A loop tryptophan, followed in sequence by two glycines, is the landmark of this site on a polyketide cyclase from Actinomycetota. The site also includes hydrophobic helical surfaces and several positively charged side chains. Every structure and outcome described here is computed, and none rests on a binding measurement.

Target sequence: MLTRPTAAERAAALPGDGLVAPADVVMDRAFSLPAPPDAVWPWLVQLGKRRAGWYLPGFLERVVPPSRRGLRHLDDRLGHLAVGDVIPDWGGRDATFTVASLEPSQHLLHTSTRGHTRLTWCLRLRPEDGGGTRLHLRLRMAPVRHPLLAARFGGLVDQLTVMGLAAGLRERVRSVSEAPPAGG

Starting 64-residue minibinder: MTEEEKITFLGSFAYFDAESKEEFIEIVQYALSKKRGGFKDIELTDEQIEDLYELFKKIFDFIF

Computed backbone of the complex, before any changes:
């Protein structure tokens, strides 16, 4: 549930940093998951509006309409993304993400445009000691007309929604890792 | 989470998940009607829910 990045994570170069440079707003979140990158990756591939949804922990899902709850299983129909694929963006009715690059189990990079604002959203996975994954999310945006307000209000919005995502992902990766792999 | 954080979370989820103001209202009304978890003490009128949508829209339009 804690999603605060380390100083090293804030300073690290991630895929796509050069696509929006200089950035008016950068939001970094990071958290650990109790499963290896190969097990986490499919959950990130299917993530999205009108795809698998936004993962939330069970206690929050109970106040979300059933049709809008993030999947608790992997859907093979959503299990593939390629560079150039267009998926829905949470930024509005007609907003879309384009997959700008990906490396299976290592990173997924989205780009989007909101009016004159360009943005990137990078999801980077690194293995952790003990068999887990450190997931690092970086959002970069420019131009932003009011960057101080964006950092404060957008930062709060980002913090709350990513805390939910982290807890929701943790539940989902644990449920799969605790099931017998044989006899599927 | 504080009450303000709960309203911000619910508004954020609904604003980004919805494809229209009507869907936003539906999601928020559903959540508040459940009276569950930390949301049971949050009461918003239909007018306040519409105002919440317009607030999120205004802030994001203003920011960008």
């Amino acid at each position: 549930m804690l999603t605060r990045p380390t100083a090293a994570e804030r300073a690290a170069a991630l895929p796509g940093d050069g696509l929006v440079a200089p950035a008016d707003v950068v939001m970094d979140r990071a958290f650990s998951l109790p499963a290896p990158p190969d097990a986490v990756w499919p959950w990130l591939v299917q993530l999205g509006k009108r795809r698998a949804g936004w993962y939330l922990p069970g206690f929050l899902e109970r106040v979300v309409p059933p049709s809008r709850r993030g999947l608790r299983h992997l859907d093979d129909r959503l299990g593939h993304l390629a560079v150039g694929d267009v998926i829905p963006d949470w930024g509005g009715r007609d907003a879309t993400f384009t997959v700008a690059s990906l490396e299976p189990s290592q990173h997924l990079l989205h780009t989007s445009t909101r009016g004159h604002t360009r943005l990137t959203w990078c999801l980077r996975l690194r293995p952790e000691d003990g068999g887990g994954t450190r997931l690092h999310l970086r959002l970069r945006m420019a131009p932003v007309r009011h960057p101080l307000l964006a950092a404060r209000f957008g930062g709060l919005v980002d913090q709350l929604t990513v805390m939910g995502l982290a807890a929701g992902l943790r539940e989902r990766v644990r449920s799969v890792s605790e099931a017998p792999p044989a006899g599927g | 989470m504080t009450e303000e954080e709960k309203i911000t979370f619910l508004g954020s989820f609904a604003y980004f998940d919805a494809e229209s103001k009507e869907e936003f209202i539906e999601i928020v009304q559903y959540a508040l009607s459940k009276k569950r978890g930390g949301f049971k003490d949050i009461e918003l009128t239909d007018e306040q829910i519409e105002d919440l949508y317009e607030l999120f829209k205004k802030i994001f339009d203003f920011i960008f």

The binder has three helices. Helix 1 lies against target L56, W90, V157 and L160, helix 2 follows the target stretch from V63 to R68, and helix 3 meets target R145, L149 and F153. Each design is compared with the best one so far, called the working design, and all mutations are in the binder.

Combining T8L in helix 1 with A31I in helix 2 gives a poorer predicted binder. L8 retains the threonine's contacts with target L156 and L160, and I31 reaches target V64 as well as V63. However, binder S12, I27 and F39 lose touch with target V157, P65 and L60, respectively. The added bulk may disturb neighbouring packing, although neither mutation can be blamed alone.

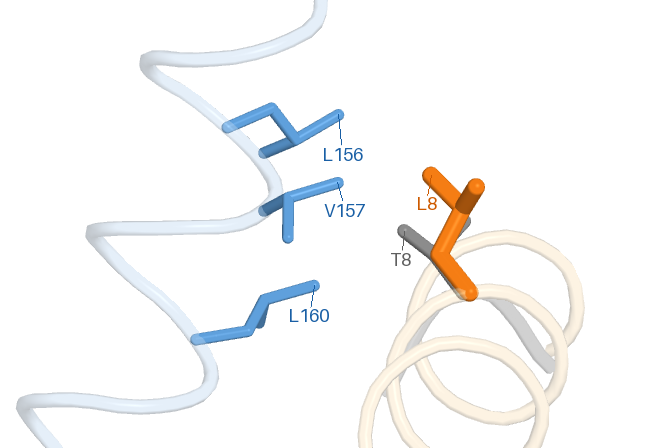
T8L near target L156, V157 and L160, with the old side chain in gray, the new one in orange and target residues in blue. Each close-up shows one of several predicted models, with close polar atoms joined by dashes; a bond that most other predictions lack is treated as absent in the text.

F56I, in helix 3, leaves predicted binding about the same. The phenylalanine rests against target F153, whereas isoleucine finds no lasting partner, and the backbone hydrogen bond from binder F64 to target R145 also disappears. The ring seems dispensable, but the working design is unchanged.

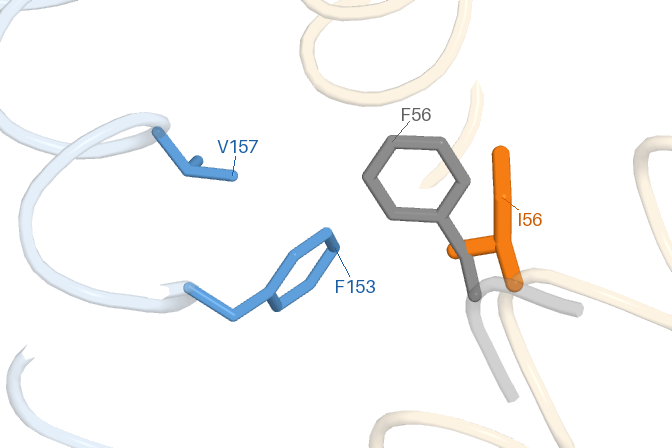
F56I beside target F153 and V157.

R36E, in the loop after helix 2, and I59L, in helix 3, are together predicted to boost binding. R36 puts a positive charge near target R62, while E36 lies against that arginine without forming a salt bridge. Binder position 59 touches target F153 in both versions. Relief of charge repulsion is a plausible cause, though the mutations are not tested separately. Both enter the working design.

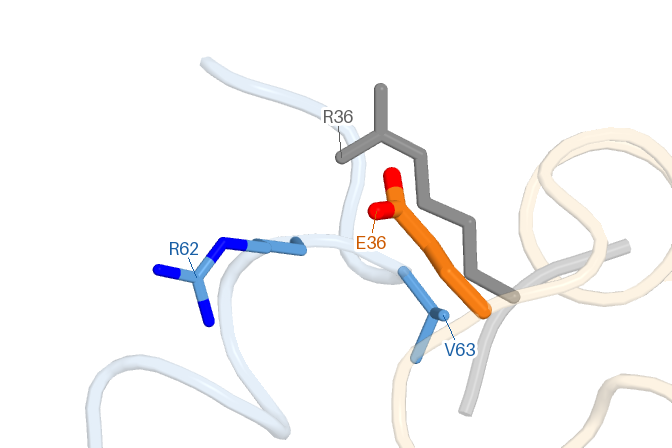
R36E beside target R62 and V63.

D17Y, at the end of helix 1, is predicted to diminish binding. Tyrosine keeps the backbone hydrogen bond to target K49 and spreads over target K49, R68 and W90, but gives up the aspartate's salt bridge to R68. Binder I27 also parts from that arginine. The extra packing apparently cannot replace the charge pair.

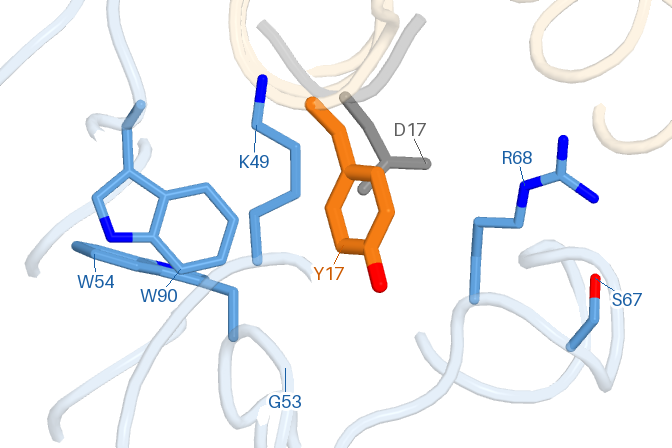
D17Y among target residues including K49, R68 and W90.

The design carrying F16L in helix 1 and I27E in helix 2 is a far poorer predicted binder. F16 contacts target W90, G91 and V157 and hydrogen-bonds through its backbone to target K49; L16 keeps only W90. E27 stays against target P65 and exchanges packing for a salt bridge at target R68, while binder Y30 gains a hydrogen bond to target R69. Lost nonpolar contact may outweigh these polar gains, but each mutation's share is unknown.

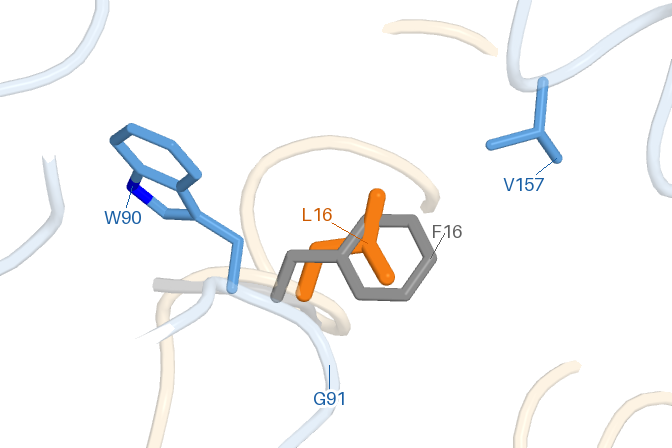
F16L with target W90, G91 and V157.

A18G, in the loop after helix 1, makes little difference to predicted binding and is not kept. In this comparison alanine and glycine both merely graze target K49 and R68, and binder D17 gains a backbone hydrogen bond to R68. The alanine methyl group probably contributes little.

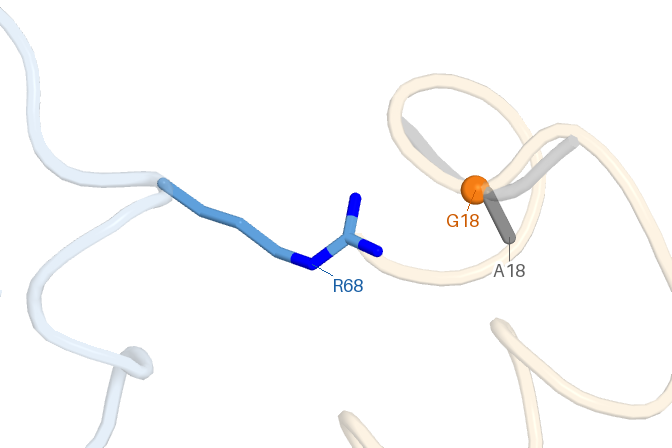
A18G near target R68.

The loop mutation E36Y yields a better predicted binder. Glutamate touches only target R62, whereas tyrosine extends across target F59, R62 and V63. An aromatic ring can cover both hydrophobic side chains and the aliphatic stem of an arginine, which likely explains the gain. Y36 is carried forward.

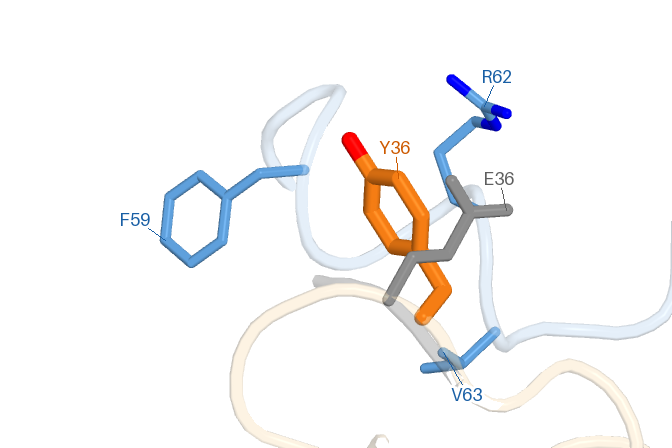
E36Y with target F59, R62 and V63.

Y30L, in helix 2, is predicted to diminish binding sharply. Tyrosine spans target V63, V64, P65 and P66, of which leucine retains just P65. New contacts appear elsewhere, but binder E5 and T8 part from target L160 and L156, respectively, and binder F16 loses its backbone hydrogen bond to target K49. The broad ring, a good shape for stacking against prolines, may help seat the whole binder.

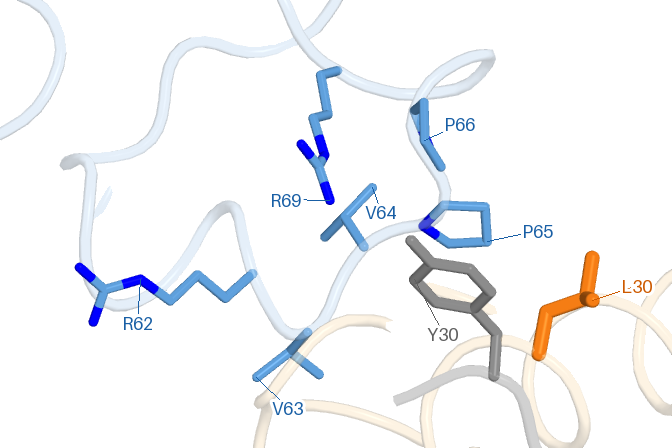
Y30L along the target stretch from R62 to P66, with target R69.

With S12N in helix 1, the design is a much poorer predicted binder. Serine only brushes target V157 and T161, while asparagine presses against V157 and hydrogen-bonds to T161. Binder D17 also engages target W90, yet binder E5, T8 and F16 suffer the same losses as with Y30L. The larger side chain may wedge helix 1 out of its close fit.

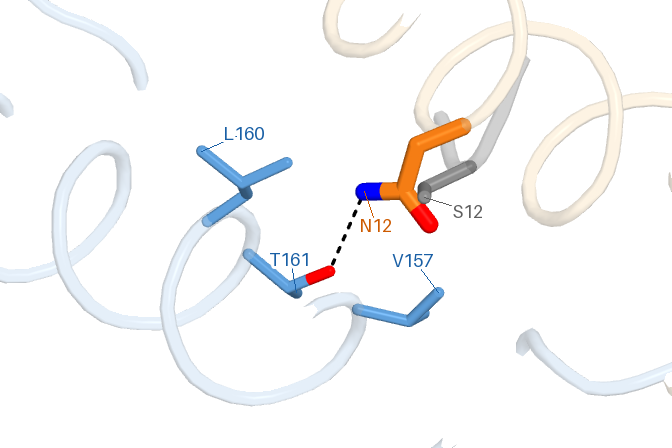
S12N facing target V157, L160 and T161.

A18E, in the loop after helix 1, is predicted to diminish binding greatly. In the current working design, the A18 backbone hydrogen-bonds to target K49, whereas glutamate holds no stable contact. The binder shifts on the target, with its F9 leaving target L60 and its F13 leaving target L56 and V64. Since glycine is tolerated, the size or charge of glutamate is the likely problem.

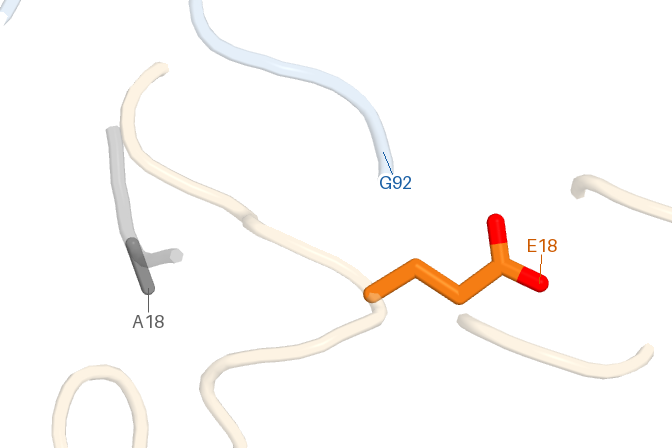
A18E near target G92, with the old binder superimposed on the new pose.

Predicted binding is essentially unchanged by D17E in helix 1. The longer side chain preserves the salt bridge to target R68 and adds some packing against it. Taken with D17Y, this suggests that negative charge matters more here than exact length. The working design retains aspartate.

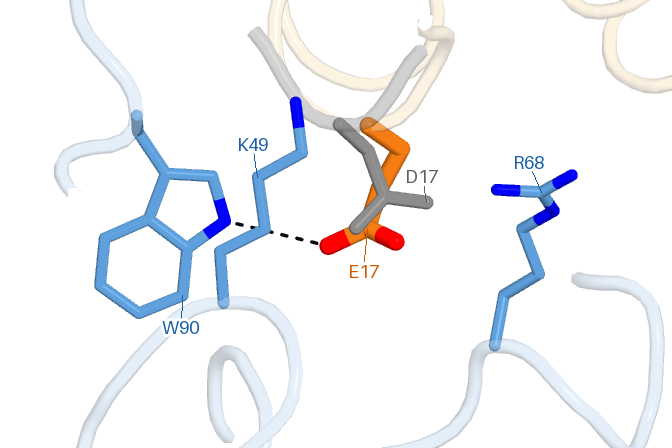
D17E with target K49, R68 and W90.

F16D, in helix 1, makes a poorer predicted binder. Aspartate keeps the contact with target W90 and the backbone hydrogen bond to target K49, and it hydrogen-bonds to the backbone of target G91. It lacks the ring's packing against target G91 and V157, however, and binder E19 no longer lies against K49. A polar bond seems an inadequate substitute for that hydrophobic reach.

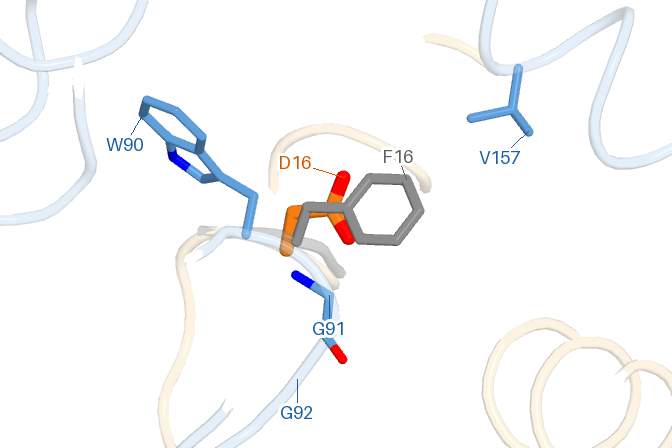
F16D with target W90, G91, G92 and V157.

F62L, near the end of helix 3, is predicted to boost binding. Leucine maintains the backbone hydrogen bond to target H146 and the contact with target L149, while the ring's packing against H146 is gone. These contacts do not explain the improvement. L62 joins the working design.

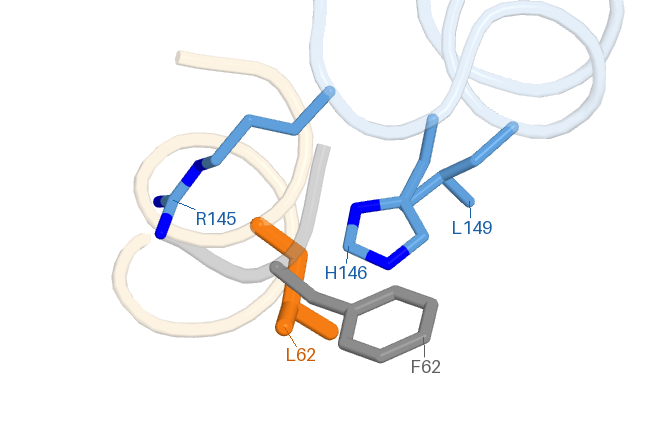
F62L beside target R145, H146 and L149.

Introducing I27D into helix 2 is predicted to diminish binding. Isoleucine lies against target R68; aspartate forms a salt bridge with it and touches target P65. Meanwhile, backbone hydrogen bonds from binder A18 to target K49 and from binder L62 to target H146 are lost. Binder D17 and E23 already pair with R68, so another acid may offer less than a nonpolar neighbour does.

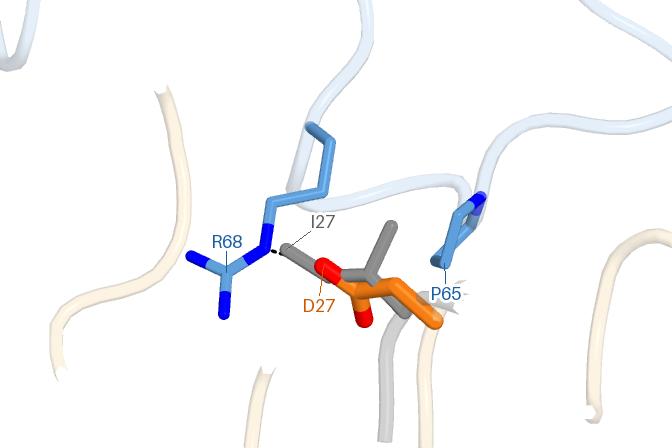
I27D with target P65 and R68.

The design with the loop mutations E19A and Y36G is a poorer predicted binder. Alanine forfeits the glutamate's salt bridges to target K49 and R50. Glycine only skims target V63, where tyrosine covers target F59, R62 and V63 and hydrogen-bonds to R62. Either loss, or both, could account for the decline.

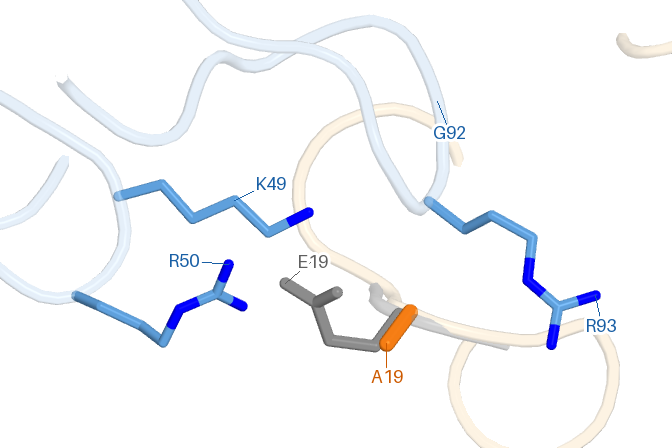
E19A near target K49, R50, G92 and R93.

L59R, in helix 3, is predicted neither to boost nor to diminish binding appreciably. Arginine contacts target L149 and F153 just as leucine does, presumably through its aliphatic stem. Leucine stays in the working design.

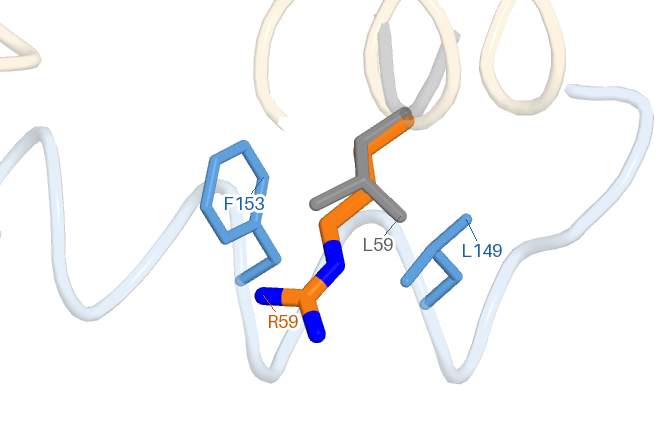
L59R beside target L149 and F153.

I63Y, at the end of helix 3, produces a poorer predicted binder. Both residues touch target A150 and share a main-chain hydrogen bond with target R145. Tyrosine leaves target L149, reaches target M27, M141 and V144, and hydrogen-bonds to the backbone of target A150 and G154. Nearby, binder L62 rearranges its contacts, and binder L59 and F60 lose target L149 and V157, respectively. Accommodating the ring may cost helix 3 more than it gains.

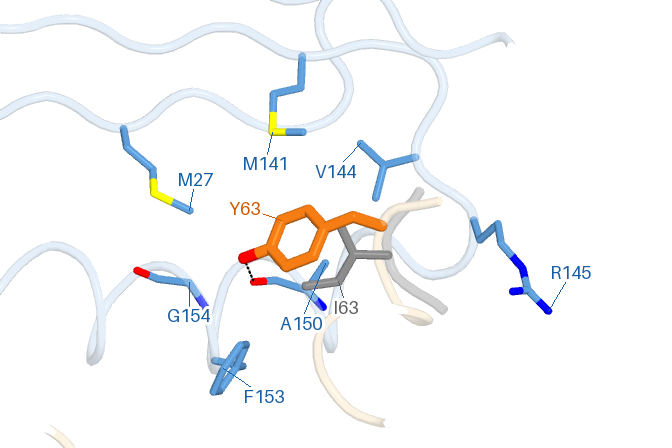
I63Y among target residues including M27, M141, V144, A150 and G154.

The best design overall differs from the start by R36Y, I59L and F62L. It is a far better predicted binder than the starting sequence, and its interface is modelled with confidence.

Final sequence: MTEEEKITFLGSFAYFDAESKEEFIEIVQYALSKKYGGFKDIELTDEQIEDLYELFKKLFDLIF

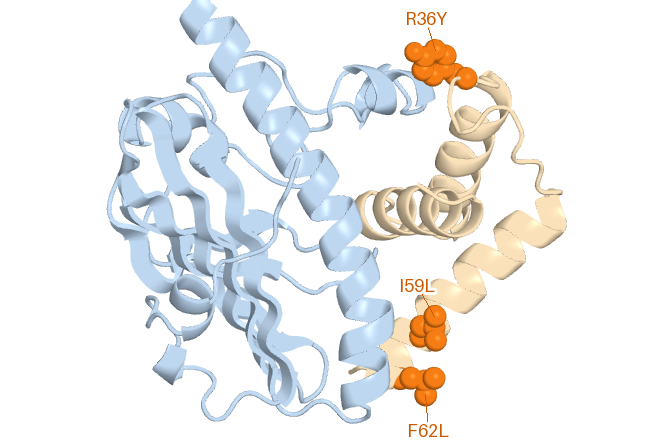
The final complex, with the target in pale blue, the binder in pale orange and the side chains that differ from the start as orange spheres.

Against this target, the predictions favor a broad hydrophobic interface supported by well-placed acids. Aromatic side chains suit binder position 16, against target W90 and V157; position 30, across target V63 to P66; and position 36, over target F59, R62 and V63. Binder F9, F13 and F60 add hydrophobic contact, though they are not varied. Either acid serves at binder position 17 opposite target R68, and binder E19 pairs with target K49 and R50, although its contribution is not isolated. Aliphatic residues are preferred at binder positions 27, 62 and 63, and small ones at 12 and 18, while 56 and 59 tolerate the alternatives tried.

The predictions disfavor enlarging binder positions 12, 18 or 63, removing the rings at 16 or 30, losing the charge at 17, placing an acid at 27 and, less certainly, putting a positive charge beside target R62. An added hydrogen bond or salt bridge is not expected to help when it comes at the expense of the surrounding fit.